How does a binder hold a surface that is greasy in one spot and charged in the next? On this target, leucines and a valine sit among acidic residues, a lysine and a serine, so oily side chains need oily partners while every charge needs an opposite charge or water. The target is a putative acyl carrier protein homolog from Mycoplasmatota, a member of a family of small helical proteins that ferry growing acyl chains between enzymes. The binder is a nanobody, a single antibody domain that reaches its target mostly through three loops, CDR1, CDR2 and CDR3. Structures and outcomes alike are computed, not measured: each binding effect was predicted by scoring a modelled interface, and whether any of these designs really binds is unknown.

Target sequence: MNVRDVILKELRKFSNKEISDDSNIKDLNIDSLDLLQLVVTLEKNMQISISDEELLSIKTVKDIINIINKKKN

Starting nanobody: QVQLQESGGGLVQPGGSLRLSCIASGRNFKIRFMGWFRQVPGKERTFVSGIIWSSDSTYYVNSVKGRFTISRDRAKNTVYLQMNSLKPEDTAVYYCAALVSGETDYYWGQGTQVTVSS

Here is the predicted structure of the unmutated complex.
């Protein structure tokens, strides 16, 4: 399963809305606690570490994808 | 590793107040989240309130909104829960929880008993 599919799977646990790469996290009704829980799940599943600066910079689904892809290099 | 120490629980009458404290101690750690959960015997531990350390965003379960206030002291790695207008249904063991950067599992305190009874 690729990085994008994993991220979308986790996002769907928090939102029933239509999700695309350009979707804004706040428009998905995902608050910052939900986002932290998502990030922690991704860190565990992919054995990566996401900094607080990176977490605070997330605005869109694409931002999450890009951060994860950089960590997997 | 990180240890969490709660204090401030006790017995109080309905309408009364208590202030819980939790201090995180250890070596070379950075808090992402600290908060409070509570547990009634025979039931699962449930979320009460929390604070995200980097953004200072606060969260509350609906049943405590307007009555409980979470706050923190960054310098002391301490989170506080001011509990006002206490009700018998607030009776529980209150557990401090923390999420630390670079780790995926919560740290838990030993719990502090809060009893609201006349």
């Amino acid at each position: 399963m690729n990085v994008r599919d994993v991220i979308l799977k986790e996002l769907r646990k928090f939102s029933n809305k239509e999700i695309s790469d350009d979707s804004n996290i706040k428009d998905l009704n995902i608050d910052s606690l939900d986002l932290l829980q998502l990030v922690v799940t991704l860190e565990k599943n992919m054995q990566i570490s996401i900094s607080d600066e990176e977490l605070l910079s997330i605005k869109t689904v694409k931002d999450i994808i890009n951060i994860i892809n950089k960590k997997k290099n | 590793q990180v240890q969490l120490q709660e204090s401030g629980g006790g017995l109080v009458q309905p309408g009364g107040s208590l202030r819980l404290s939790c201090i995180a101690s250890g070596r070379n750690f950075k808090i992402r989240f600290m908060g409070w959960f509570r547990q009634v015997p025979g039931k699962e531990r449930t979320f009460v309130s929390g604070i995200i350390w980097s953004s200072d965003s606060t969260y509350y379960v609906n049943s405590v909104k307007g009555r409980f206030t979470i706050s923190r002291d960054r310098a002391k790695n301490t989170v506080y829960l001011q509990m006002n207008s206490l009700k018998p249904e607030d009776t529980a063991v209150y557990y401090c929880a923390a999420l630390v950067s670079g780790e995926t599992d919560y740290y838990w305190g030993q719990g502090t008993q809060v009893t609201v009874s006349s």

Residues are numbered sequentially along each chain. In the starting model, R32 in CDR1 formed salt bridges with target E43 and D52 and hydrogen-bonded to the backbone of target I50, while its neighbor F33 lay against target L33 and L36. In CDR2, I52 met target S32 and L33, S54 met target D52, and Y59 both packed and hydrogen-bonded around target S32 and L33. In CDR3, L99 covered target L36 and V40, T104 rested on V40, E43 and K44, and D105 paired its charge with K44. This design was the first reference.

The first mutant was T104V, in CDR3. Scoring of T104V against the target placed it below the reference in predicted binding. T104 had touched target V40, E43 and K44; V104 kept V40 and K44 but not E43. Over in CDR2, Y59 also lost its contact with target D31 and its packing and hydrogen bond at L33. One plausible reason is that valine, having no hydroxyl, suits the charged side of this spot less well than threonine. The starting design stayed the reference.

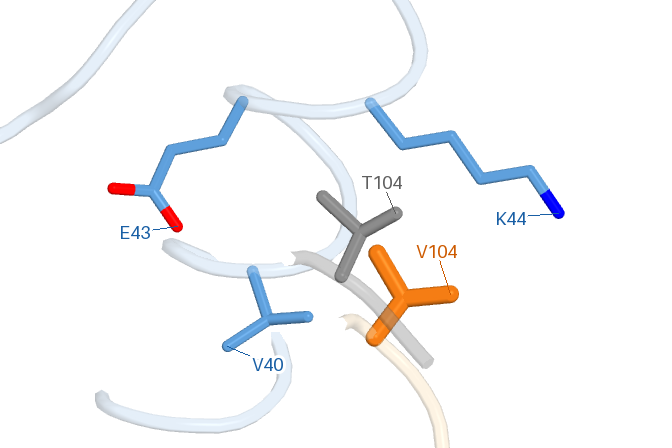
T104V in the binder's CDR3, with the old side chain in gray, the new one in orange and target residues V40, E43 and K44 in blue. Only one of the repeated predictions is pictured each time, with dashes for its possible hydrogen bonds; the text goes by what most predictions agree on, which may be fewer bonds.

Next came F33W, in CDR1. Where F33W was made, the binder's predicted affinity slipped a long way. F33 had packed on target L33 and L36, a natural match of aromatic ring and leucines. With tryptophan the model no longer settled on an interface it could trust, so there are no new contacts to read. Tryptophan is also aromatic but larger, and its extra bulk may not have been accommodated here. The reference was unchanged.

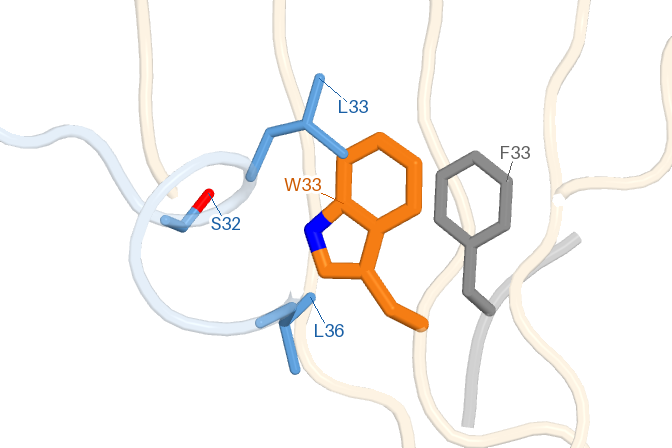
F33W in the binder's CDR1, beside target residues S32, L33 and L36.

S57F changed a CDR2 residue that only grazed target S32. With S57F introduced, the predicted verdict for binding was impairment, and a large one. No dependable interface came out of the model. The old contact was too slight for its loss to explain much; more likely, a large oily ring was a poor replacement for a small polar side chain beside a serine. The starting design was kept.

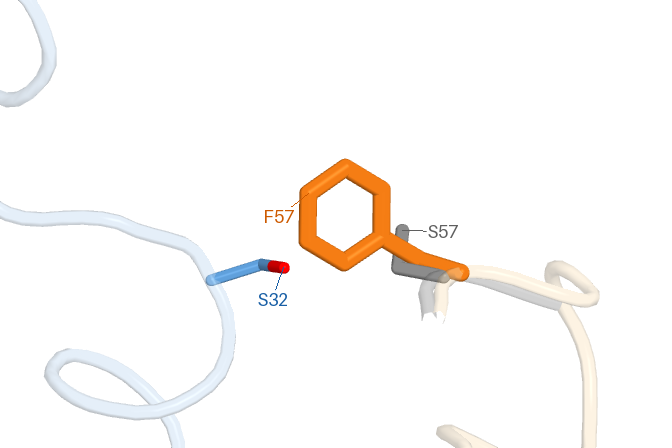
S57F laid onto the earlier design's pose, near target residue S32.

Y59F, also in CDR2, removed a single hydroxyl group. Scoring of Y59F against the target placed it far below the reference in predicted binding. Y59 had packed on target D31, S32 and L33, and its side chain had hydrogen-bonded to S32 and to the backbone of S32 and L33. Phenylalanine keeps the ring but cannot make those hydrogen bonds, which may be why the model lost its hold on the interface. The reference still carried Y59.

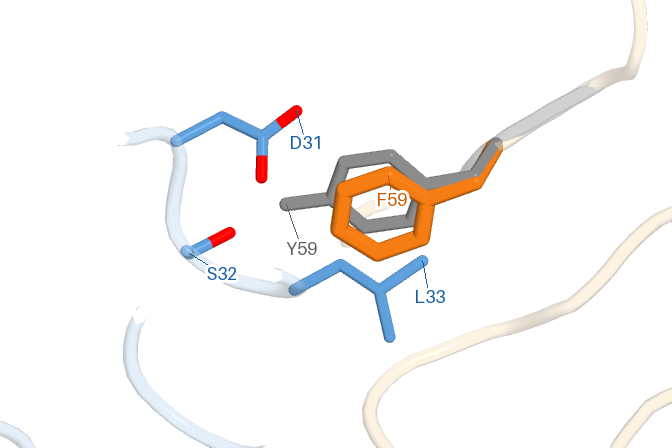
Y59F laid onto the earlier design's pose, near target residues D31, S32 and L33.

S57I returned to the CDR2 serine. Where S57I was made, the predicted affinity again slipped badly. As with S57F, the model offered no reliable placement against the target. Isoleucine has no ring, so aromaticity is not the common factor; both replacements are bulkier and oilier than serine, and that may be what this spot resisted. The starting design remained the reference.

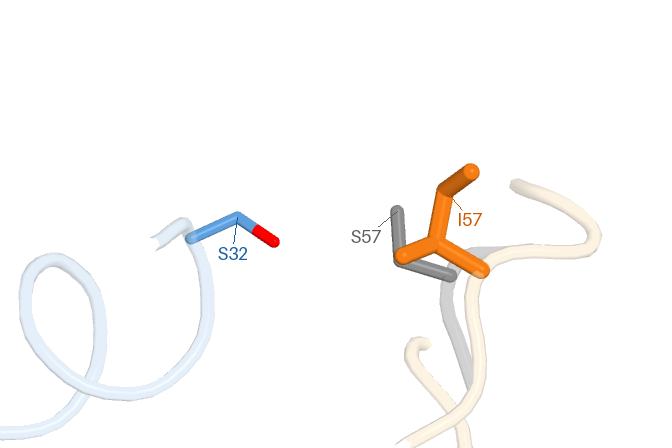
S57I laid onto the earlier design's pose, near target residue S32.

The next mutant combined three CDR2 mutations, S54I + S57E + Y59F. With all three introduced, the predicted verdict for binding was improvement. S54 had touched only target D52, whereas I54 reached both D52 and L56. E57 made a hydrogen bond to target S32, where S57 had barely made contact. F59 gave up the tyrosine's hydrogen bonds and its contact with D31 but still packed on S32 and L33, and R32 gained packing on L36. New oily and polar contacts may together have made up for the lost hydroxyl, though this mutant cannot say which mutation helped. All three were carried forward, so the reference now had I54, E57 and F59.

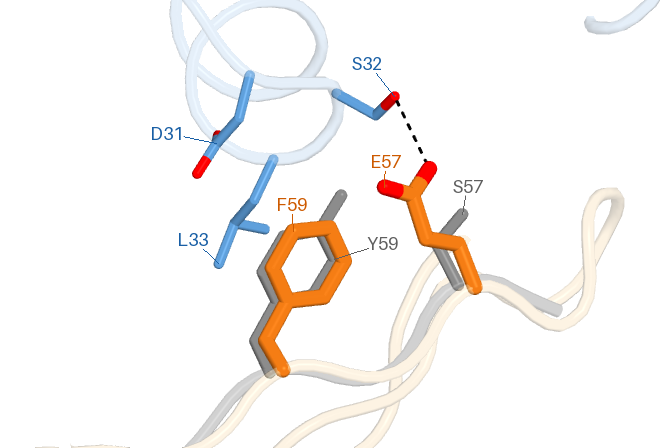
Y59F and S57E in the binder's CDR2, beside target residues D31, S32 and L33.

R32K + L99D + Y106R touched two loops at once, with R32 in CDR1 and the others in CDR3. Scoring of this triple mutant against the target placed it far below the reference in predicted binding. R32 had held target E43 and D52 by salt bridges, L99 had covered L36, and Y106 had lightly touched Q37. None of the replacements appeared in a trustworthy interface. Putting a charged aspartate against a leucine is an obvious suspect, but the three changes were not separated. The reference stood.

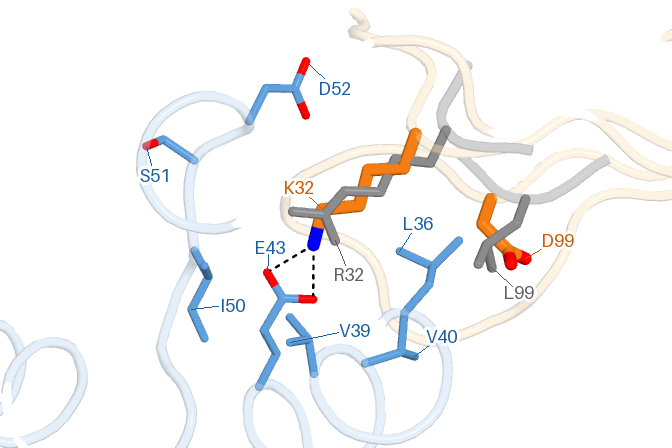
R32K and L99D in the binder, beside target residues L36, V39, V40, E43, I50, S51 and D52.

E57Q was a near-minimal change in CDR2, swapping a carboxylate for an amide of almost the same size. Where E57Q was made, the predicted affinity slipped. Both E57 and Q57 hydrogen-bonded to target S32, so the listed contacts do not explain the drop. The main difference is the negative charge, which may matter here in a way that contacts alone don't capture. E57 was retained.

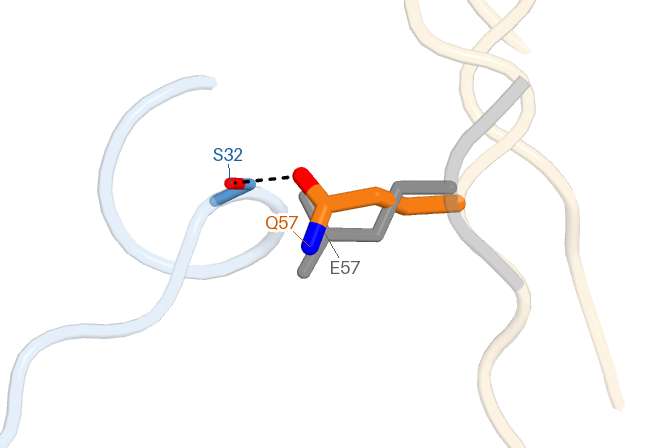
E57Q in the binder's CDR2, beside target residue S32.

I54L exchanged one branched oily side chain for another in CDR2. With I54L introduced, the predicted verdict for binding was no real change. I54 and L54 both packed on target D52 and L56, and I52 picked up packing on L33 without any visible benefit. Leucine and isoleucine are alike in size and oiliness, so a tie is unsurprising. The reference kept I54.

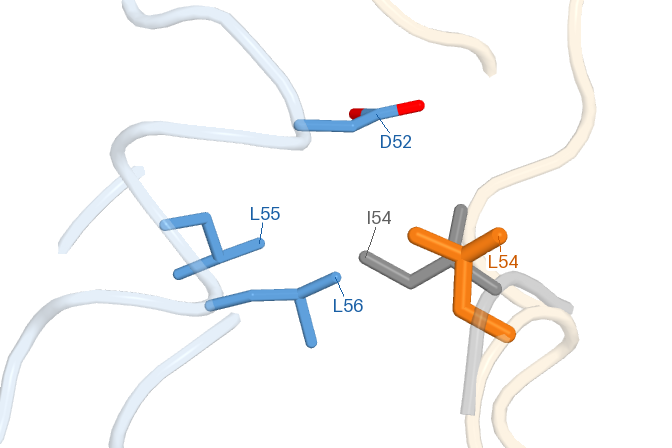
I54L in the binder's CDR2, beside target residues D52, L55 and L56.

L99N put a polar side chain in the middle of CDR3. Scoring of L99N against the target placed it below the reference in predicted binding. L99 had packed on target L36; N99 only skimmed L36 and V40. Some contacts appeared elsewhere, with F33 on L36, F47 on L33 and a hydrogen bond from S101 to D52, but R32 lost its salt bridge with D52. A polar amide is probably a weak partner for an oily patch. L99 stayed.

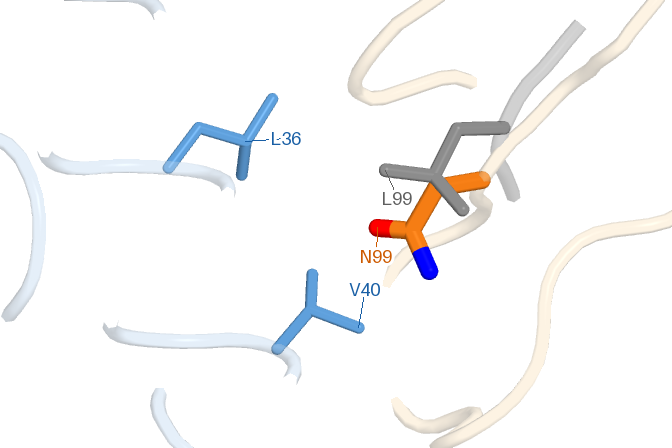
L99N in the binder's CDR3, beside target residues L36 and V40.

I54S + F59Y + Y106L restored two starting residues in CDR2 and changed one in CDR3. Where these three were made together, the predicted affinity slipped sharply. I54 had packed on target D52 and L56, F59 on S32 and L33, and Y106 had brushed Q37. The model could not place the new side chains with any assurance. Serine is too small and polar to replace isoleucine's oily contact, but the blame cannot be divided among the three. None was adopted.

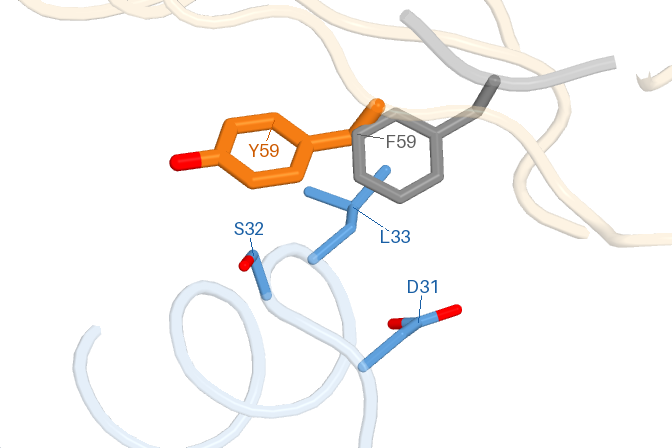
F59Y in the binder's CDR2, beside target residues D31, S32 and L33.

R32S tested the CDR1 arginine by itself. With R32S introduced, the predicted verdict for binding was impairment. R32 had packed on target L36, bridged to E43 and D52, and hydrogen-bonded to the backbone of I50. S32 of the binder kept only the contact with L36. Serine carries no positive charge to offer two acidic residues, which probably accounts for much of the loss. The reference kept R32.

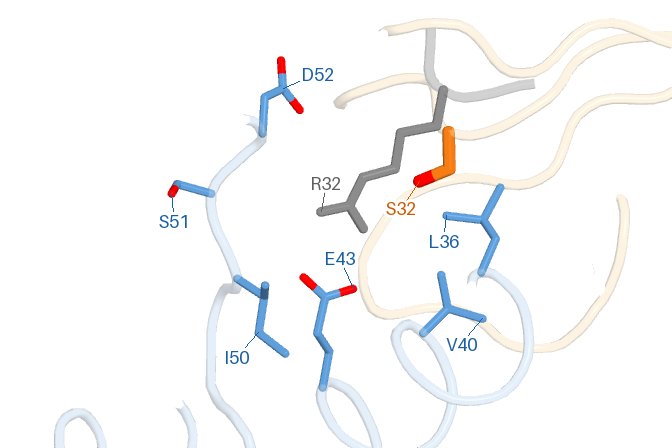
R32S in the binder's CDR1, beside target residues L36, V40, E43, I50, S51 and D52.

S55D + F59Y + E103P mixed two CDR2 mutations with one in CDR3. Scoring of the combination against the target placed it below the reference in predicted binding. Y59 regained hydrogen bonds to the backbone of target S32 and L33, P103 packed on E43 where E103 had grazed V40, and D105 formed a salt bridge with K44. D55 made only a faint contact, now with S32 and not L56, and T104 lost K44. On paper this is a richer set of contacts, so they do not explain the result, and no single mutation can be blamed. The reference was unchanged.

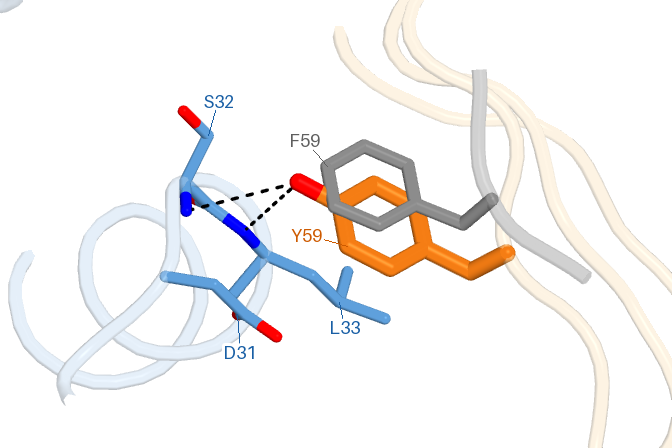
F59Y in the binder's CDR2, beside target residues D31, S32 and L33.

R32D reversed the charge at the CDR1 arginine. Where R32D was made, the predicted affinity slipped by a large margin. The salt bridges to target E43 and D52 had depended on a positive side chain, and no credible interface was modelled with aspartate in its place. An acid facing two acids should be repelled, which fits a heavier penalty than the neutral serine brought. R32 remained.

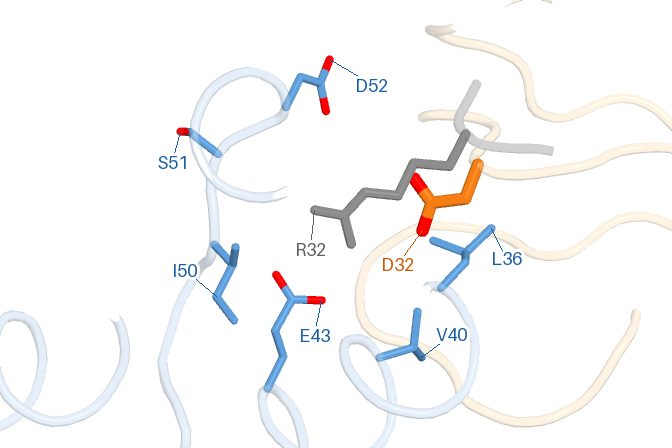
R32D in the binder's CDR1, beside target residues L36, V40, E43, I50, S51 and D52.

T104Q went back to CDR3 with a longer polar side chain. With T104Q introduced, the predicted verdict for binding was essentially no change. T104 had packed on target V40 and K44, while Q104 packed on K44 alone. Glutamine's polar reach toward the lysine may have offset the missing valine contact. The reference kept T104.

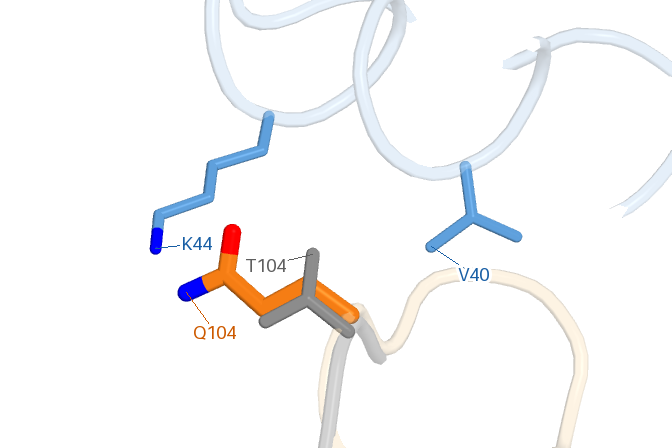
T104Q in the binder's CDR3, beside target residues V40 and K44.

F33V trimmed the CDR1 phenylalanine to a small oily side chain. Scoring of F33V against the target placed it below the reference in predicted binding. F33 had packed on target L33; V33 packed on both L33 and L36, so a count of partners would point the other way. Valine has less surface and no ring, and probably fills the space between binder and leucines less fully. F33 was kept.

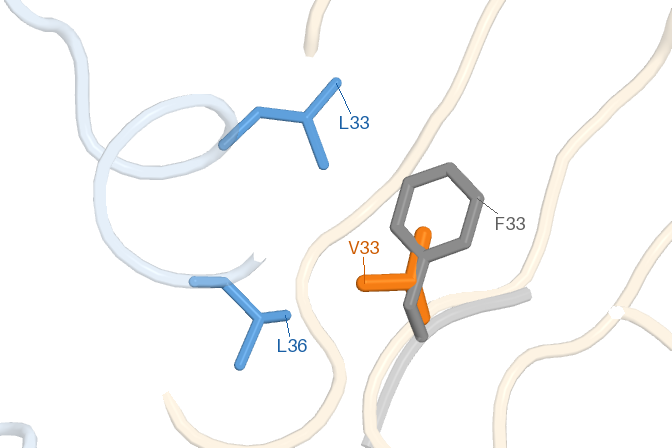
F33V in the binder's CDR1, beside target residues L33 and L36.

T104Y placed a large aromatic side chain at the same CDR3 position as T104V and T104Q. Where T104Y was made, the predicted affinity climbed. T104 had packed on target V40 and K44, and Y104 packed on E43 and K44. Elsewhere, F47 gained packing on L33 and D105 a salt bridge with K44, while R32 lost its packing on L36. Tyrosine pairs a broad ring with a polar hydroxyl, a combination that may suit a lysine and a glutamate side by side. Y104 was carried forward, joining I54, E57 and F59 in the new reference.

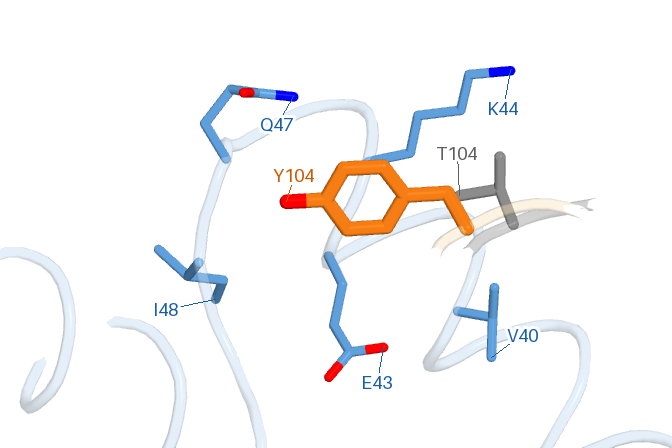
T104Y in the binder's CDR3, beside target residues V40, E43, K44, Q47 and I48.

F59V shrank the CDR2 side chain at position 59. With F59V introduced, the predicted verdict for binding was improvement. F59 had packed on target D31, S32 and L33; V59 just grazed all three. Around it, R32 regained L36, I52 gained L33 and E57 packed on S32, though D105 lost its salt bridge with K44. A smaller side chain may have let its neighbors sit closer. V59 was carried forward.

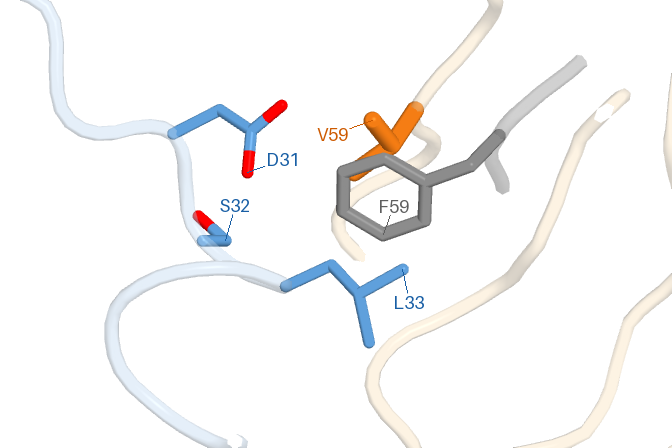
F59V in the binder's CDR2, beside target residues D31, S32 and L33.

That mutant is the best design overall, predicted to bind far better than the start. It differs from it by S54I + S57E + Y59V + T104Y.

Final design: QVQLQESGGGLVQPGGSLRLSCIASGRNFKIRFMGWFRQVPGKERTFVSGIIWISDETVYVNSVKGRFTISRDRAKNTVYLQMNSLKPEDTAVYYCAALVSGEYDYYWGQGTQVTVSS

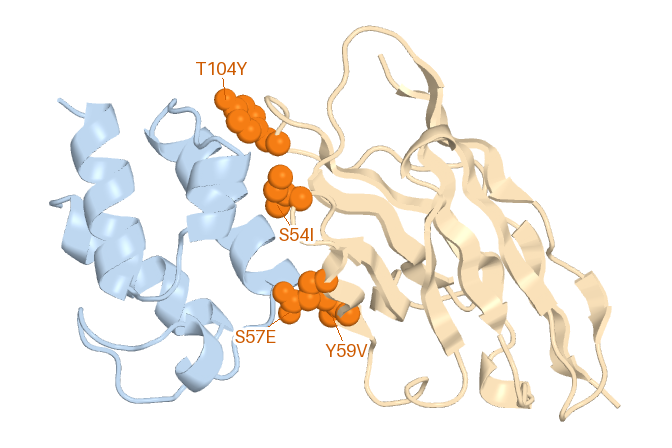
The whole final complex, with the target in pale blue, the binder in pale orange and the side chains that differ from the start as orange spheres.

What does this target want from a binder? The predictions favor an arginine at position 32, facing target E43 and D52; serine was worse there and aspartate far worse. They favor phenylalanine at 33, against the target's leucines, over both larger tryptophan and smaller valine. At 99 they favor an oily leucine over L36; asparagine was worse, and aspartate failed as part of a triple mutant.

Position 54 seems to want a medium-sized oily side chain near D52 and L56, with isoleucine and leucine equally good, although the gain from serine was never isolated. At 57, beside target S32, glutamate is favored over glutamine, and large oily side chains are best avoided. Position 104, next to E43 and K44, favors tyrosine; glutamine matched threonine, and valine fell short.

Position 59 depends most on its surroundings. Losing the tyrosine hydroxyl was costly in the starting design, yet phenylalanine was accepted alongside I54 and E57, and valine did better still once Y104 was present. The wider lesson is to match charge with opposite charge and oil with oil, and to retest a position after its neighbors change. A longer list of contacts did not always come with a better prediction.